Engineer: The target is a PadR family transcriptional regulator from Eubacteriales, possibly a single domain of it, and the site is a helical stretch. The binder is a nanobody.

Target: MAEEIKEKKCACKGGNLDRFIQPIILLILAEEADTGYGVFKKMGEFSMFRESRPDATGVYRYLRIMEQRELLEQFESREAENKYKMKYRITKEGRECLANWKVTLTAYADAISELVGRMEEKEAKGYQL

Starting binder: QVQLVESGGGLVQAGGSLRLSCAASGSTLRGYAVGWYRQAPGKERELVAAISWSRKYTYYADSVKGRFTISRDNAKNTVYLQMNSLKPEDTAVYYCAAFEFLRPSFYWGQGTQVTVSS

Analyst: The site spans target K92 to S113. Numbering is sequential along each chain, not by an antibody scheme. Every structure and outcome here is a computer prediction, not a measurement.

Engineer: Round 1 makes the binder edits S54D, K56T and F106L. What do the old residues touch, and what happens?

Analyst: In CDR2, S54 hydrogen-bonds to target D110 through backbone and side chain, while K56 grazes target D110 and S113. In CDR3, F106 rests against target N100 and V103. Predicted affinity decreases sharply, and no reliable pose emerges. The three effects cannot be separated here.

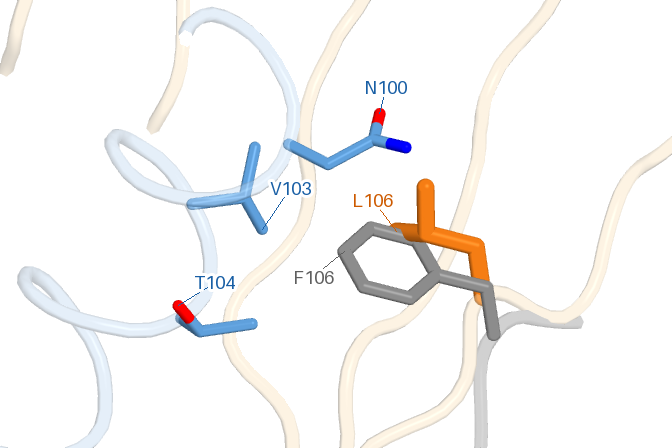
F106L near target N100, V103 and T104, overlaid on the earlier pose, with the old side chain gray, the new one orange and target residues blue. Only one of the repeated predictions is pictured each time, with dashes for its possible hydrogen bonds; a bond that most other predictions lack is treated as absent in the text.

Engineer: What about S54D alone, replacing the hydroxyl that bonds to target D110?

Analyst: That is enough for a large decrease in predicted affinity, with no dependable pose. Aspartate probably removes a hydrogen-bond donor and sets two negative charges together.

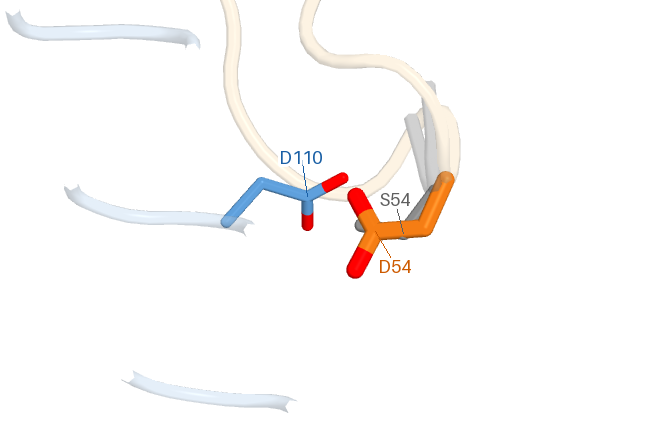
S54D beside target D110, overlaid on the earlier pose.

Engineer: Round 3 combines S54Y, Y57F and F99Y.

Analyst: Near S54, CDR2's Y57 lies against target A109, D110 and S113, hydrogen-bonding to the last. CDR3's F99 covers target T104, A107 and Y108. Predicted affinity falls steeply, and the placement is uncertain. Crowding at 54 or losing Y57's hydroxyl could contribute.

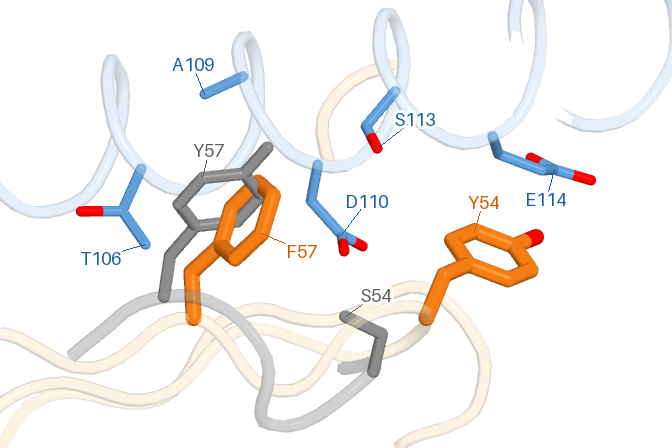
Y57F and S54Y around target A109, D110 and S113.

Engineer: And S54R with Y57D, at those same partners of target D110?

Analyst: Predicted affinity decreases greatly, leaving no trustworthy pose. Arginine complements D110's charge but may not fit where serine sits, and aspartate at 57 swaps ring packing for possible repulsion.

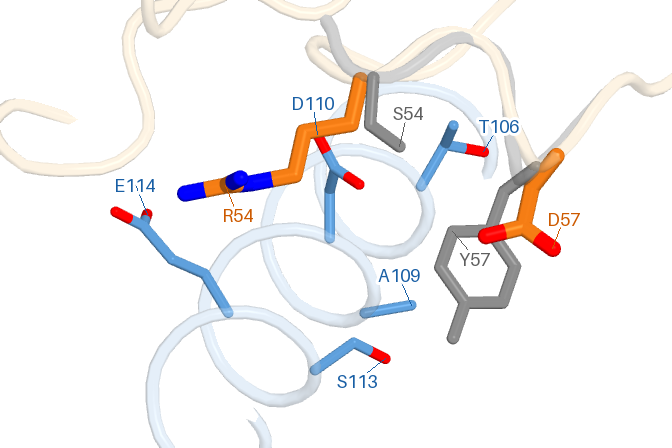
Y57D and S54R near target D110 and S113, overlaid on the earlier pose.

Engineer: Round 5 isolates F106L, replacing the ring on target N100 and V103.

Analyst: Predicted affinity decreases. Leucine only brushes N100, and binder W53 loses its backbone hydrogen bond to target D110. The smaller side chain seems unable to span the ring's patch.

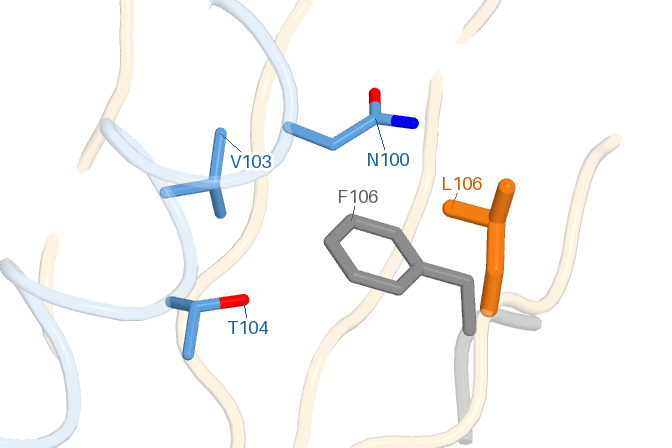
F106L beside target N100, V103 and T104.

Engineer: How does S52N fare? That CDR2 serine sits against target D110.

Analyst: It brings a large decrease in predicted affinity. There is no credible pose to inspect, but asparagine may be too big for this close approach.

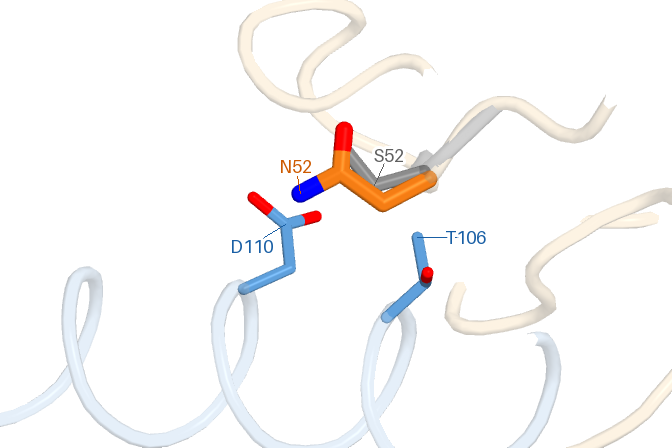
S52N near target T106 and D110, overlaid on the earlier pose.

Engineer: Round 7 pairs K56L with Y57V. The lysine skims target D110 and S113, while the tyrosine packs there and bonds to S113.

Analyst: Predicted affinity drops far below the incumbent's, and the pose is unresolved. Valine has neither tyrosine's reach nor its hydroxyl, a plausible cause, though K56L may contribute.

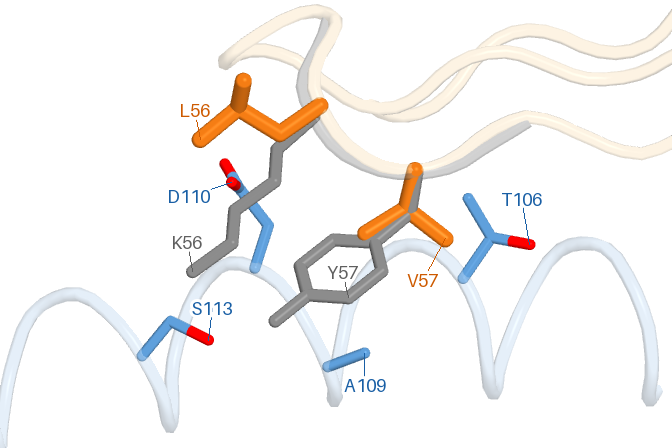
Y57V and K56L around target A109, D110 and S113.

Engineer: Round 8 is F99T, replacing the ring over target T104, A107 and Y108.

Analyst: Predicted affinity increases, and this becomes the incumbent. Threonine nestles against target V103 and T104, while binder Y59 loses its hydrogen bond to target K102. A compact residue may let the helix seat more comfortably.

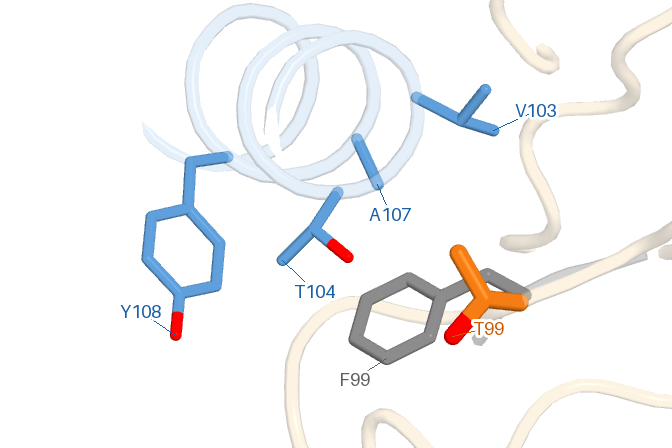
F99T among target V103, T104, A107 and Y108.

Engineer: With F99T carried forward, round 9 adds W53I, S54I and E100Y.

Analyst: Binder W53 and S54 hydrogen-bond to target D110, and CDR3's E100 just reaches target A107. Predicted affinity decreases steeply, without a reliable pose. Isoleucine at 54 lacks the hydroxyl, and two branched residues might distort the loop.

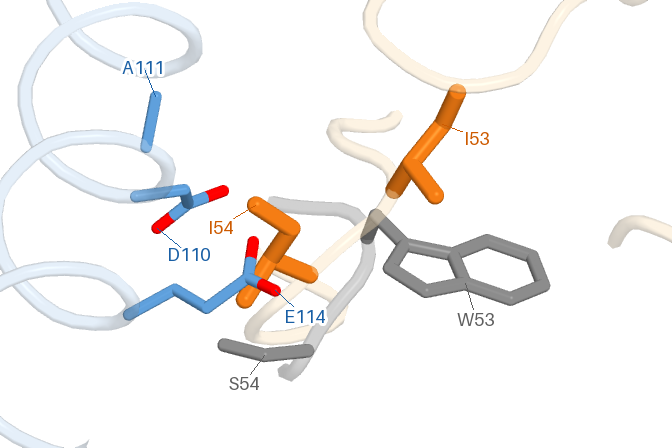
S54I and W53I near target D110, A111 and E114.

Engineer: What of S52D with S54K, changing both serines at target D110?

Analyst: The loss in predicted affinity is large, and the new contacts are uncertain. Aspartate may repel D110, and both replacements need more room than serine.

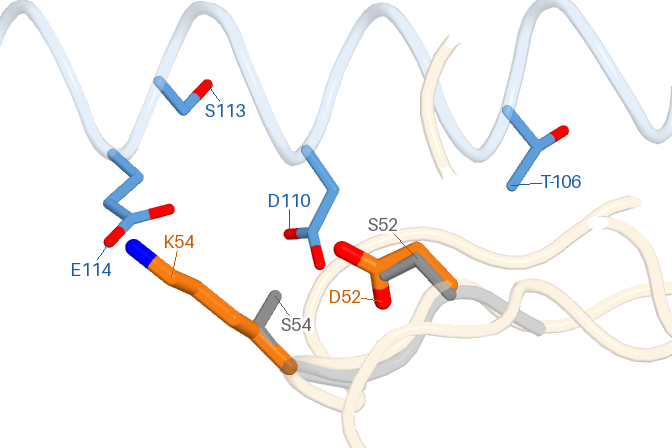
S52D and S54K around target D110, overlaid on the earlier pose.

Engineer: Round 11 tries Y59I and F106I. CDR2's Y59 leans on target K102, and F106 on target N100 and V103.

Analyst: Predicted affinity goes down. I59 still meets K102, but I106 keeps only N100. Binder E44 also loses a salt bridge with target R95, and binder Y57 its packing against target S113. As with leucine at 106, the missing V103 contact is a likely contributor.

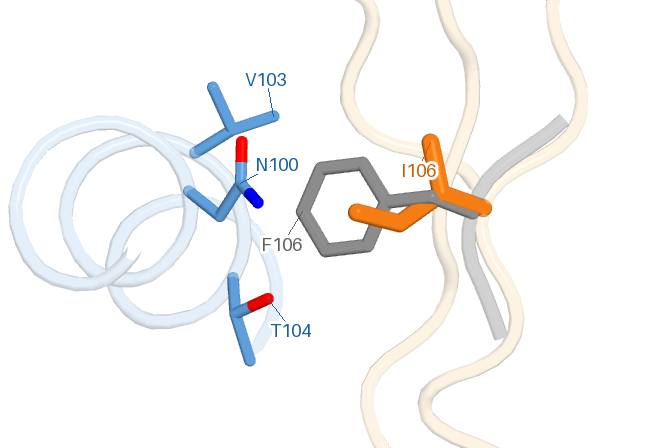
F106I beside target N100, V103 and T104.

Engineer: Next come A33I, K56Y and F106Y.

Analyst: CDR1's A33 fits against target V103, T106 and A107. K56 is peripheral, and F106 covers target N100 and V103. Predicted affinity decreases heavily, with no settled pose. Isoleucine may overfill alanine's space, though either tyrosine could also matter.

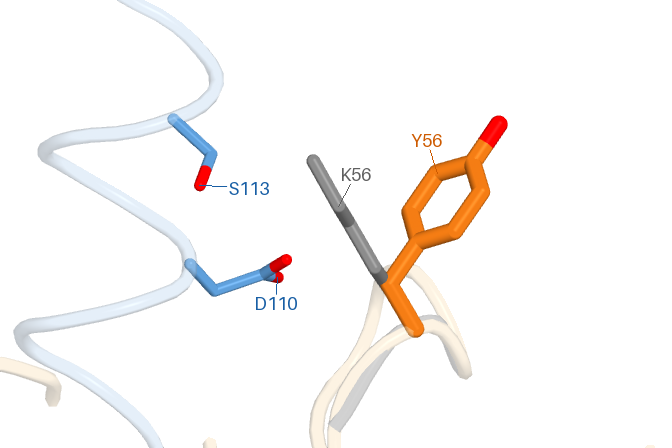
K56Y near target D110 and S113, overlaid on the earlier pose.

Engineer: Round 13 pairs A33L with Y59S, changing that same alanine and the ring on target K102.

Analyst: A large decrease in predicted affinity follows, and the binder cannot be placed with confidence. Crowding at 33 would again fit, but this round alone cannot clear Y59S.

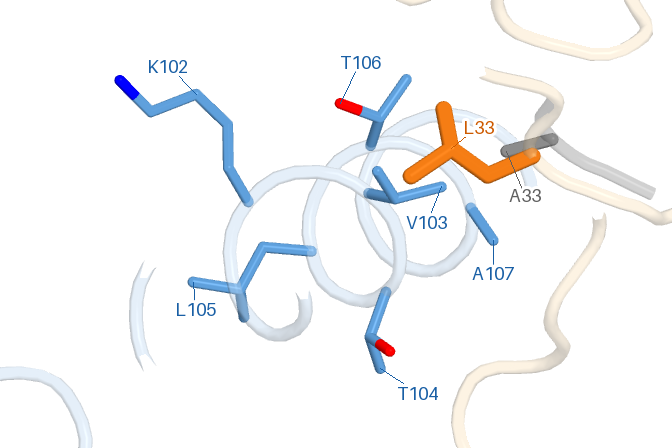
A33L near target V103, T106 and A107, overlaid on the earlier pose.

Engineer: And V34T with Y57S? CDR1's V34 hardly reaches target V103, while Y57 covers target A109, D110 and S113.

Analyst: Predicted affinity plunges, and no dependable pose remains. I suspect the lost tyrosine, since every variant replacing it fares badly, although always alongside other edits.

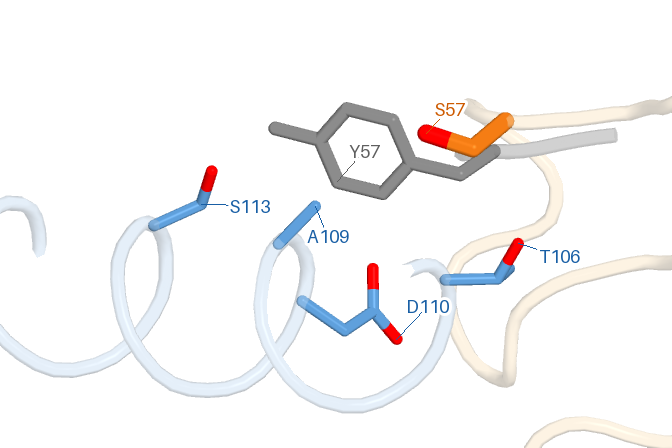
Y57S beside target A109, D110 and S113.

Engineer: Round 15 combines Y59S and F101V. Y59 touches target K102, and CDR3's F101 lies on target Y108 and A111.

Analyst: This pair increases predicted affinity, and both edits join the incumbent. S59 only grazes K102, while V101 packs against target A107 and Y108. Valine may suit that surface better, but neither edit is isolated. Since Y59S is tolerated here, A33L looks the likelier culprit in round 13.

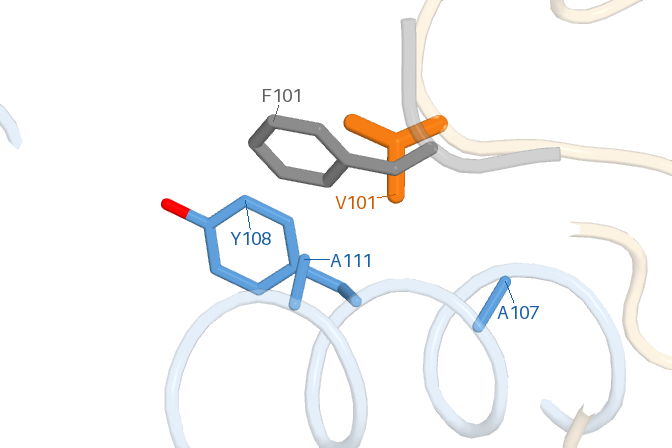
F101V among target A107, Y108 and A111.

Engineer: Round 16 makes I51V, L102G and P104D. CDR2's I51 brushes target T106, and the two CDR3 residues have no lasting target contact.

Analyst: Predicted affinity increases, so all three carry forward. V51 still brushes T106, G102 and D104 make no lasting contact, and binder Y57 loses its packing against target S113. The contacts do not explain the gain.

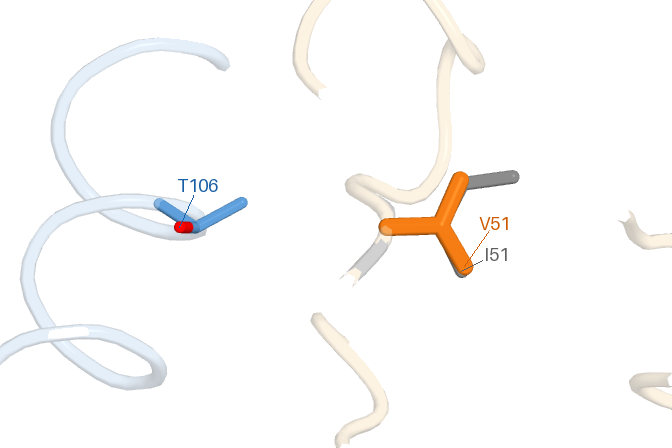
I51V beside target T106.

Engineer: What does E100S do, where the binder's glutamate lightly touches target A107?

Analyst: Predicted affinity is essentially unchanged, and the incumbent stays. Serine touches A107 just as lightly, and binder Y57 regains its packing against target S113. The glutamate's charge appears to matter little.

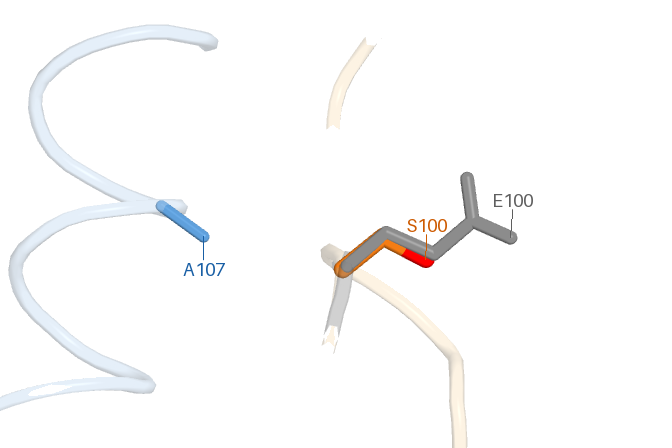
E100S beside target A107.

Engineer: Which design is best overall?

Analyst: The one from round 16, carrying I51V, Y59S, F99T, F101V, L102G and P104D. Its predicted affinity is far above the starting binder's, and its interface is modelled with confidence.

Final binder: QVQLVESGGGLVQAGGSLRLSCAASGSTLRGYAVGWYRQAPGKERELVAAVSWSRKYTSYADSVKGRFTISRDNAKNTVYLQMNSLKPEDTAVYYCAATEVGRDSFYWGQGTQVTVSS

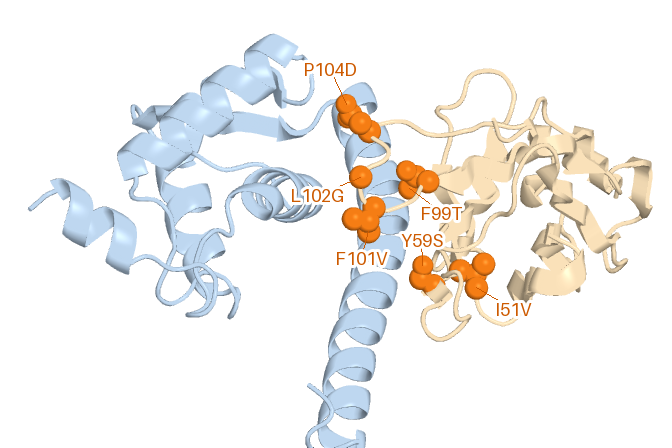
The final complex, with the target pale blue, the binder pale orange and side chains that differ from the start as orange spheres.

Engineer: So what does this target want from a binder?

Analyst: The predictions favor a CDR2 that closely cradles target D110, with small serines at 52 and 54, backbone hydrogen bonds from 53 and 54, and another from S54's hydroxyl. They favor tyrosine at binder 57, covering target A109 and D110 and bonding to S113, and phenylalanine at binder 106, spanning target N100 and V103.

Between those rings, compact side chains suit the helix face from target V103 to Y108: alanine at binder 33, threonine at 99 and valine at 101, though only the threonine is tested alone. The framework also carries contacts, all from unedited residues. Binder Y37 hydrogen-bonds to target N100, binder L47 rests on target K102 and V103, and binder E44 and R45 form salt bridges with target R95 and E96, respectively.

The predictions argue against added bulk or charge at binder 52 and 54 and against aliphatic replacements at 106. Less directly, they also argue against enlarging 33 or giving up the tyrosine at 57.